The target was PcaC from Campylobacter.

Target sequence: MKDTTTQENRKIKGREIQNTIFGEANITKMIESTPEDKAFINDFLSANCFGDYYTRMGLDLKTRELLTLVYLISLGGLDNQVKAHIQGNLNMGQSRKDLLNIIAALIPYIGYPKALNALNLLDDIKK

Starting binder sequence: GDDDDDDDDDLTDAEKYARLRRLLEEYEPLRDQLDRDGIDDTLILALATAVFIAVMQGDLKGAIRIARALVAYARRLSN

Here is the predicted structure of the unmutated complex.
């Protein structure tokens, strides 16, 4: 079993998870497009969000990815992150029909405009 | 010495990123120690994630404030 008790090992594990959820080519592009003075943000994301938060609290990866998507939609104003996590959910095996129903079910709680925006982002990815 | 938090209003974005980087570098060995000691704490994980969310929202002052809280809390747990 790989040890995740160091920052470096958590980063390695987090990168494996990101590659699983989002695809290695997409993660490589994100890393390569980040200016050097901000590269530490990518390392923090890998180690502390994906290699730590995503691995600890007893939720499987598919459930965790769905919860993250729902939270990002609900916050609003995070379209790039919502697009990435829609693709992540599809990659984790959520059907497009299920995501549509899940996003629509948010309407009573987050309002119609945010949910419609997320549905439009889902439609864009299908194409 | 004691830093004046109002000075963050005068920082460039590059300076804010540099300050944030130093705080996260301070946090990482504390997180390693907590893990070696078997300390399992949900709030530490949530605060670390909140730093990243604040950065994505463009709120670098908020990210620094949360990162300070993260370091302080990690130190408290280490004792």

All structures were predicted, and every binding outcome was computed from them rather than measured.

## Candidate 1

Tyr27His and Arg31Lys altered binder helix 2, where Tyr27 lay against target Phe44 and Arg31 paired with target Asp52. In this variant, the predicted interaction was greatly weakened relative to the starting design. No reliable pose emerged, possibly because the shorter side chains served both the aromatic and the acidic partner less well.

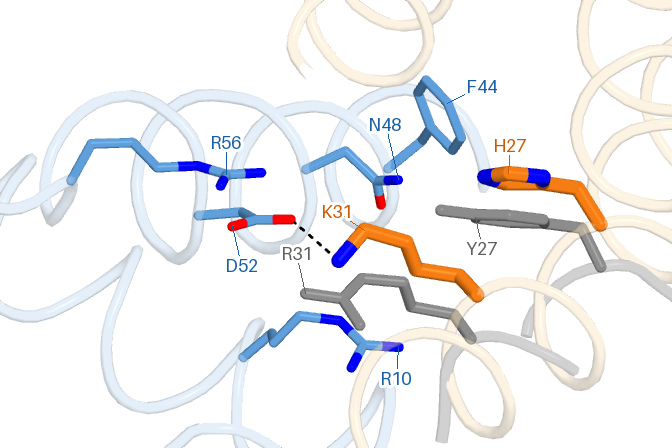
Arg31Lys and Tyr27His near target Arg10, Phe44, Asp52 and Arg56, with old side chains gray, new ones orange and target residues blue. In every panel, a dashed line is a polar contact in that particular model; the text follows the consensus of the predictions, so the two can differ.

## Candidate 2

Arg21Asp (helix 2) and Met56Gly (helix 3) replaced residues touching target Phe40 and Gln81, respectively. Together they gave a severely compromised predicted affinity. Asp21 still met Phe40, but Gly56 only grazed Gln81, and binder Phe52 lost target Cys49. Glycine may have cost both packing and helix stability.

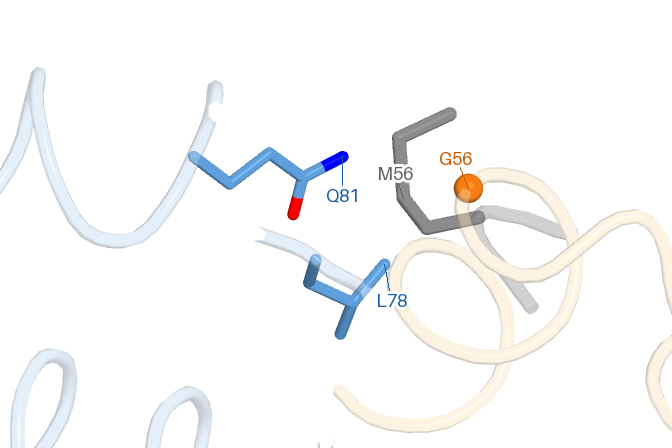
Met56Gly beside target Leu78 and Gln81.

## Candidate 3

Tyr27Glu, Asp35Glu and Ala48Val changed the binder's contact with target Phe44, its salt bridges to target Arg10 and Arg56, and a helix 3 residue skirting Phe44. Much weaker binding than the current lead's was expected. The model found no dependable pose. Placing a carboxylate against Phe44 was one plausible cause.

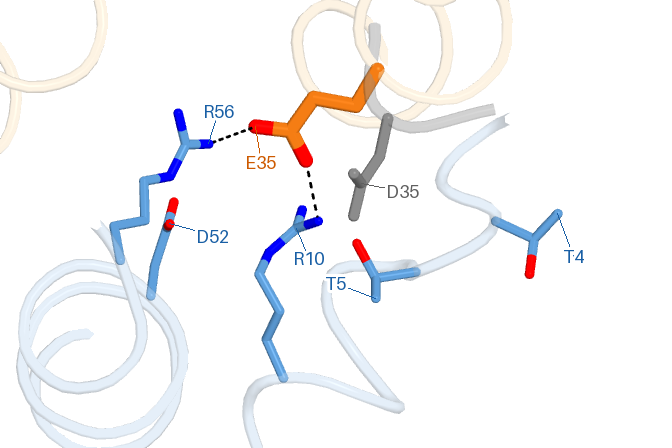
Asp35Glu near target Thr5, Arg10 and Arg56.

## Candidate 4

Leu45Val and Phe52Ile lay in binder helix 3. Leu45 touched target Asp52, Tyr53 and Arg56, while Phe52 touched target Ile41, Leu45 and Cys49. The modelled interaction was strengthened, and this candidate became the current lead. Both positions kept their partners, Ile52 added target Phe44, and binder Met56 reached target Leu45. The smaller side chains may have let the helix settle closer.

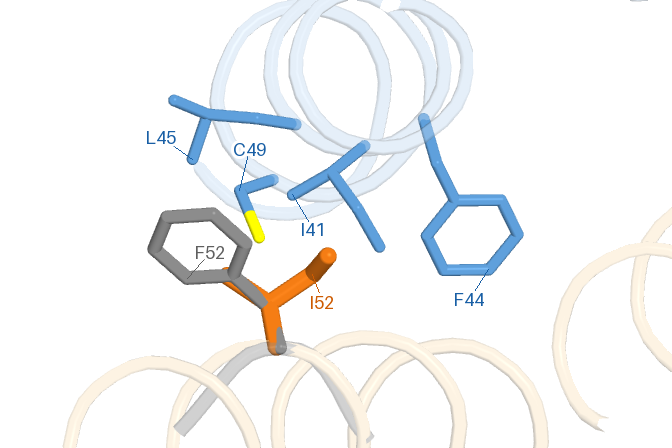
Phe52Ile among target Ile41, Phe44, Leu45 and Cys49.

## Candidate 5

Arg31Glu, Val45Met and Ile52Gln affected the salt bridge to target Asp52, the packing near target Tyr53 and the hydrophobic contact around target Leu45. Introduced into the binder, they sharply reduced predicted affinity, leaving no credible pose. Glu31 could have repelled Asp52, and polar Gln52 probably suited its nonpolar surroundings poorly.

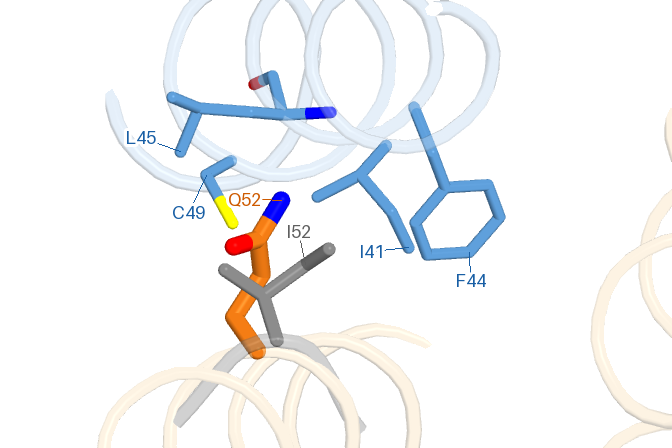
Ile52Gln overlaid on the earlier pose, with target Ile41, Phe44, Leu45 and Cys49.

## Candidate 6

Arg21Trp and Glu28Tyr added aromatics to binder helix 2, where Arg21 rested on target Phe40 and Glu28 hydrogen-bonded to target Gln7. The variant was expected to bind far more weakly than the current lead. Trp21 retained Phe40, and Tyr28 reached target Phe44 but lost the hydrogen bond. Binder Ala48, Thr49 and Met56 lost contacts, suggesting that the added bulk disturbed helix 3 packing.

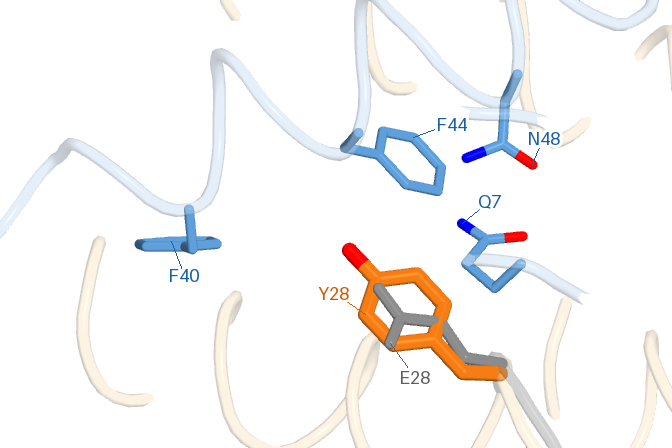
Glu28Tyr near target Gln7, Phe40, Phe44 and Asn48.

## Candidate 7

Leu20Tyr (helix 2) and Val45Ile enlarged binder residues touching target Phe40 and the target's Asp52, Tyr53 and Arg56, respectively. The computed interaction was greatly weakened, and the pose was uncertain. Crowding was possible, although position 45 had previously accommodated the equally large leucine.

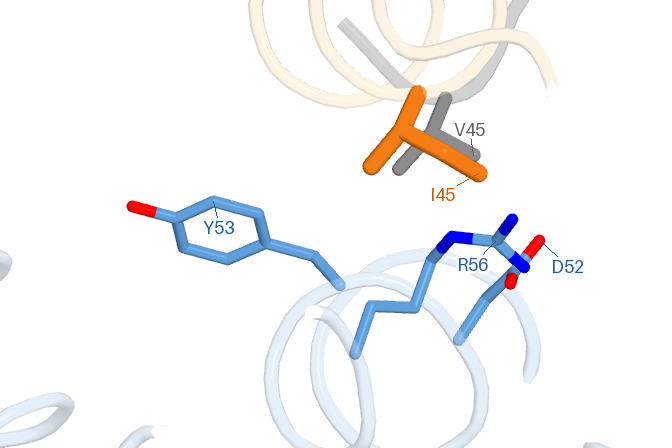
Val45Ile beside target Asp52, Tyr53 and Arg56.

## Candidate 8

Arg31Lys was combined with Ile53Lys in helix 3. Arg31 paired with target Asp52 and touched target Arg10, whereas Ile53 brushed target Leu72 and Leu75. Predicted affinity was compromised. Lys31 kept the salt bridge but lost Arg10, Lys53 only skimmed target Cys49, and binder Ile52 lost Cys49. Retaining the charge at position 31 apparently did not offset the poorer packing.

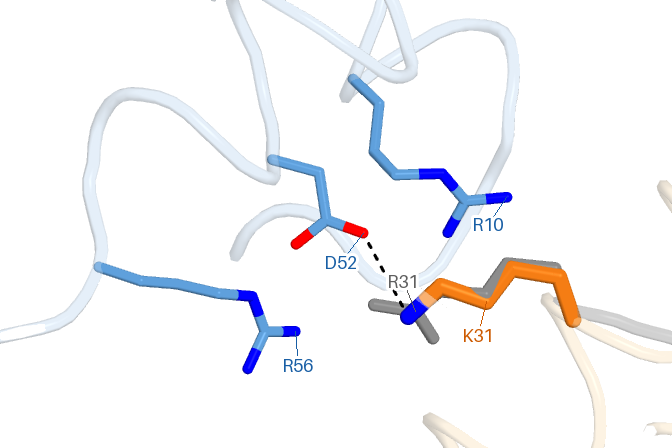
Arg31Lys with target Arg10, Asp52 and Arg56.

## Candidate 9

Tyr17Trp (helix 2) and Ala48Pro replaced binder residues lying against target Lys38 and Phe40, and against target Phe44, respectively. Stronger binding was expected, making this the current lead. Trp17 added target Ile41, Pro48 added target Asn48, and binder Ala46 reached target Tyr53. The broader ring surfaces may have outweighed several losses, including the salt bridge from binder Asp40 to target Arg56.

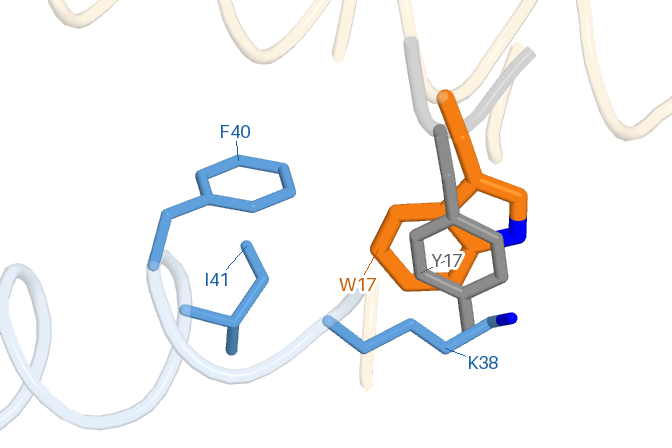
Tyr17Trp against target Lys38, Phe40 and Ile41.

## Candidate 10

Trp17Gln and Glu28Leu changed the residue covering target Lys38, Phe40 and Ile41 and the one hydrogen-bonded to target Gln7. In this variant, the predicted interaction was weakened. Gln17 hydrogen-bonded to target Asp37 but lost Ile41. Leu28 gained target Phe44, while both it and binder Asp32 lost hydrogen bonds to Gln7. The new contacts seemingly did not repay these losses.

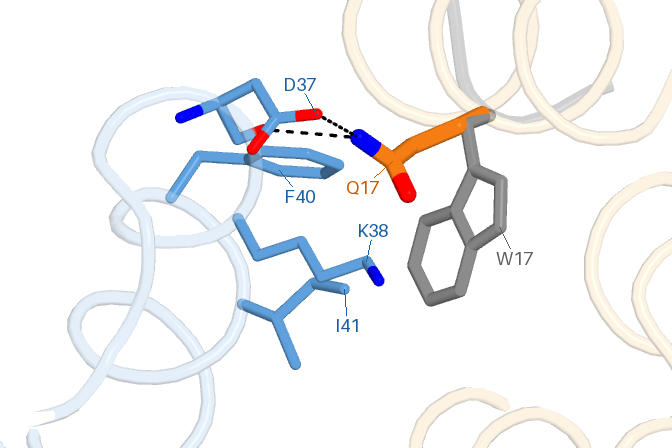
Trp17Gln with target Asp37, Lys38, Phe40 and Ile41.

## Candidate 11

Ala46Asp and Ile53Met altered binder helix 3, where Ala46 touched target Tyr53 and Ile53 lightly met target Leu75. The pair lowered computed affinity. Asp46 stayed against Tyr53, Met53 reached target Tyr71 and Leu72, and binder Gln57 moved from target Leu78 to Leu75. The contacts offered no clear explanation, though shielding a carboxylate from water can be costly.

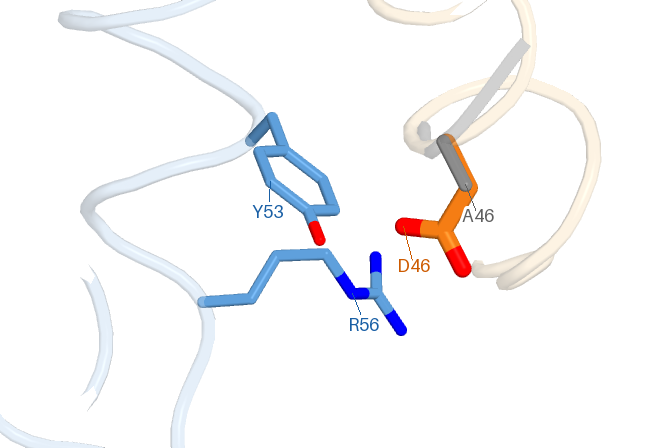
Ala46Asp near target Tyr53 and Arg56.

## Candidate 12

Tyr27Phe, Val45Ser and Thr49Pro replaced binder residues touching target Phe44, the target surface around Arg56, and target Cys49, respectively. The variant was expected to bind more strongly and became the current lead. Phe27 kept Phe44, Ser45 traded wider packing for a hydrogen bond to Arg56, and Pro49 added target Tyr53. Binder Asp40 regained Arg56, while binder Glu28 exchanged its hydrogen bond to target Gln7 for bonds to target Arg10 and Asn48. This richer polar network probably helped, but no replacement could be credited alone.

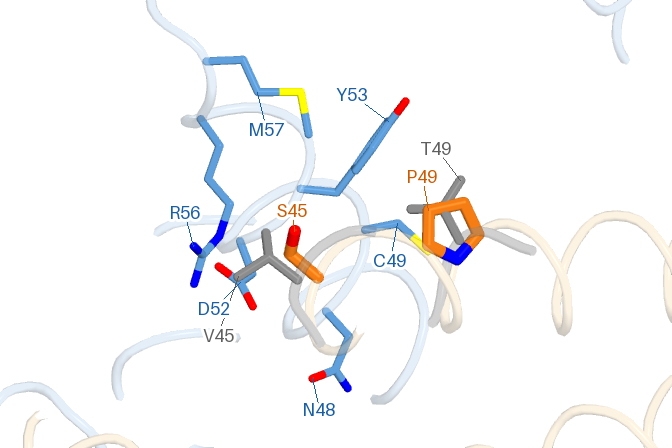
Val45Ser and Thr49Pro near target Cys49, Asp52, Tyr53 and Arg56.

## Candidate 13

Arg21Met, Glu28Gln and Ile52Phe changed the binder's contacts with target Phe40, with target Arg10 and Asn48, and with the target patch around Leu45. The modelled interaction was greatly weakened. The pose shifted, Met21 and Gln28 made no persistent contacts, and binder Phe27 left target Phe44, although Phe52 remained packed. Losing the Glu28 salt bridge may have helped release helix 2.

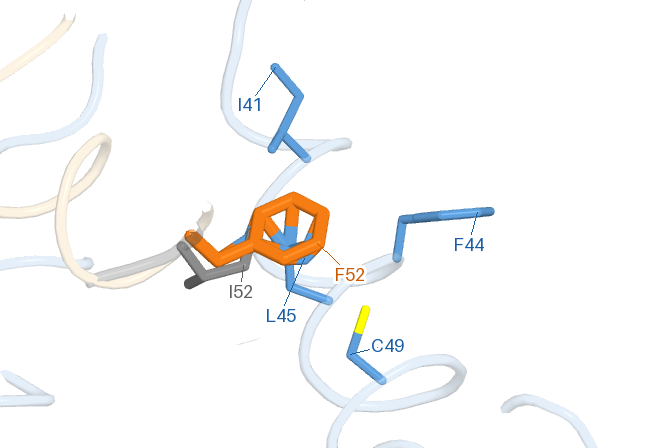
Ile52Phe with target Ile41, Phe44, Leu45 and Cys49, the old binder overlaid on the new pose.

## Candidate 14

Arg31Phe replaced the partner of target Asp52, while Val55Ala (helix 3) and Leu70Tyr (helix 4) changed residues grazing target Ile41 and Phe44. These replacements severely compromised predicted affinity. Phe31 touched target Arg10 and Asp52 without a salt bridge, and neither Ala55 nor Tyr70 held a contact. The lost charge pair was a likely contributor.

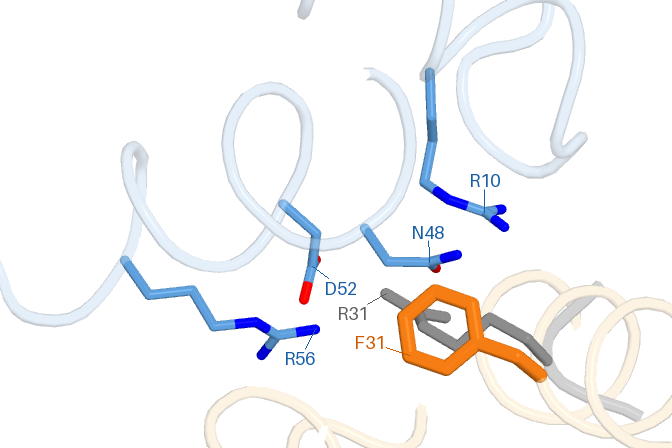
Arg31Phe among target Arg10, Asn48, Asp52 and Arg56.

## Candidate 15

Arg21Gln and Arg31Asp replaced the binder arginines that met target Phe40 and Asp52. Binding was expected to fall far below that of the current lead, and no trustworthy pose was obtained. Despite the nearby target Arg10 and Arg56, an acid at position 31 may have been repelled by Asp52.

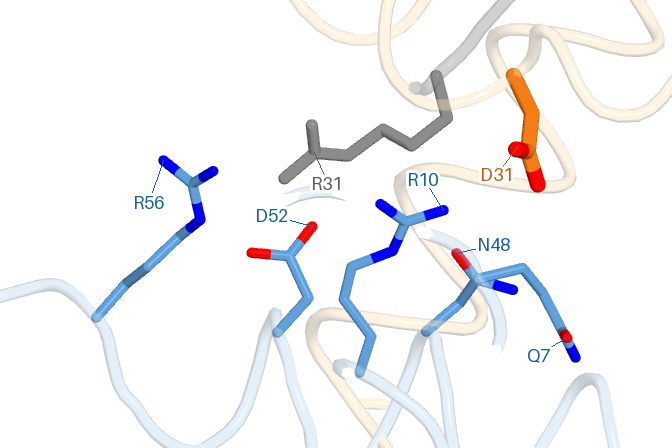
Arg31Asp overlaid on the earlier pose, near target Arg10, Asp52 and Arg56.

## Candidate 16

Phe27Tyr, Ile52Phe and Gln57Val (helix 3) affected binder residues touching target Phe44, the target patch around Leu45, and target Leu78. The predicted interaction was greatly weakened, with no reliable pose. Tyr27 and Phe52 had both been accommodated in the starting design, so either the altered surroundings or Val57 may have been responsible.

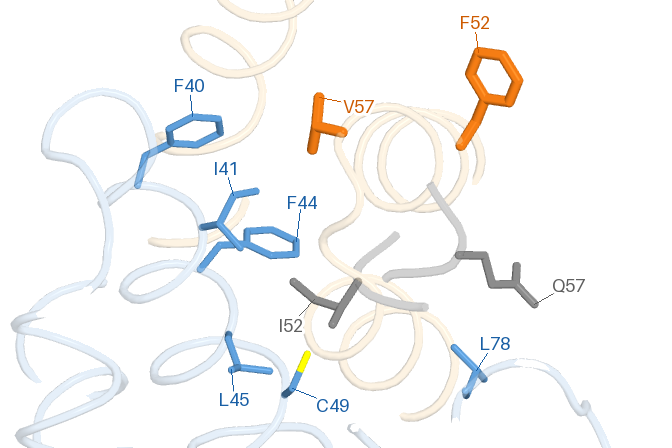
Ile52Phe and Gln57Val overlaid on the earlier pose, with target Phe44, Leu45, Cys49 and Leu78.

## Final design and target preferences

Candidate 12 was the best overall, with a confidently modelled interface and far stronger predicted binding than the starting design. It carried Tyr17Trp, Tyr27Phe, Leu45Ser, Ala48Pro, Thr49Pro and Phe52Ile.

Final binder sequence: GDDDDDDDDDLTDAEKWARLRRLLEEFEPLRDQLDRDGIDDTLISALPPAVIIAVMQGDLKGAIRIARALVAYARRLSN

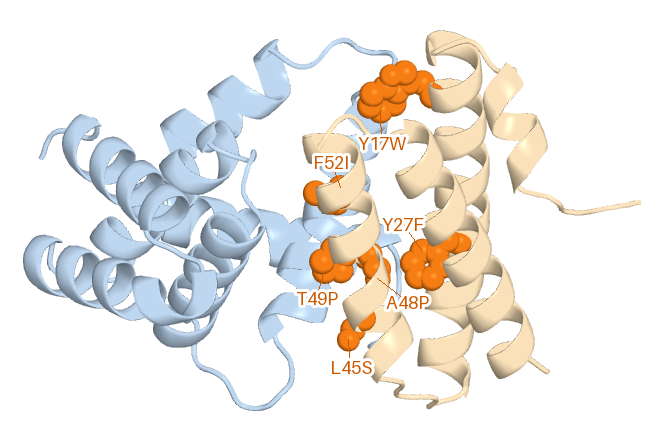
The final complex, with the target pale blue, the binder pale orange and side chains differing from the start as orange spheres.

Because replacements were always tested together, individual preferences remained inferences. The predictions favored nonpolar coverage of target Phe40, Ile41, Phe44, Leu45 and Cys49, using aromatics at binder positions 17 and 27, leucine at 24 and isoleucine at 52. Compact residues suited the binder's helix 3, with Pro48 against target Phe44 and Ala46 and Pro49 against target Tyr53. Farther along, binder Ile53, Met56 and Gln57 met target Leu75, Gln81 and Leu78.

At the charged edge, the predictions favored binder Arg31 opposite target Asp52, binder Glu28 and Asp32 opposite target Arg10, and binder Asp40 and a small hydrogen-bonding residue at 45 beside target Arg56. Every candidate that replaced binder Arg21, Glu28 or Arg31 had weaker predicted binding. Other features to avoid, on this evidence, were acids at binder positions 27, 31 and 46, glutamine at 17 or 52, glycine at 56, and renewed bulk at 45 or 52.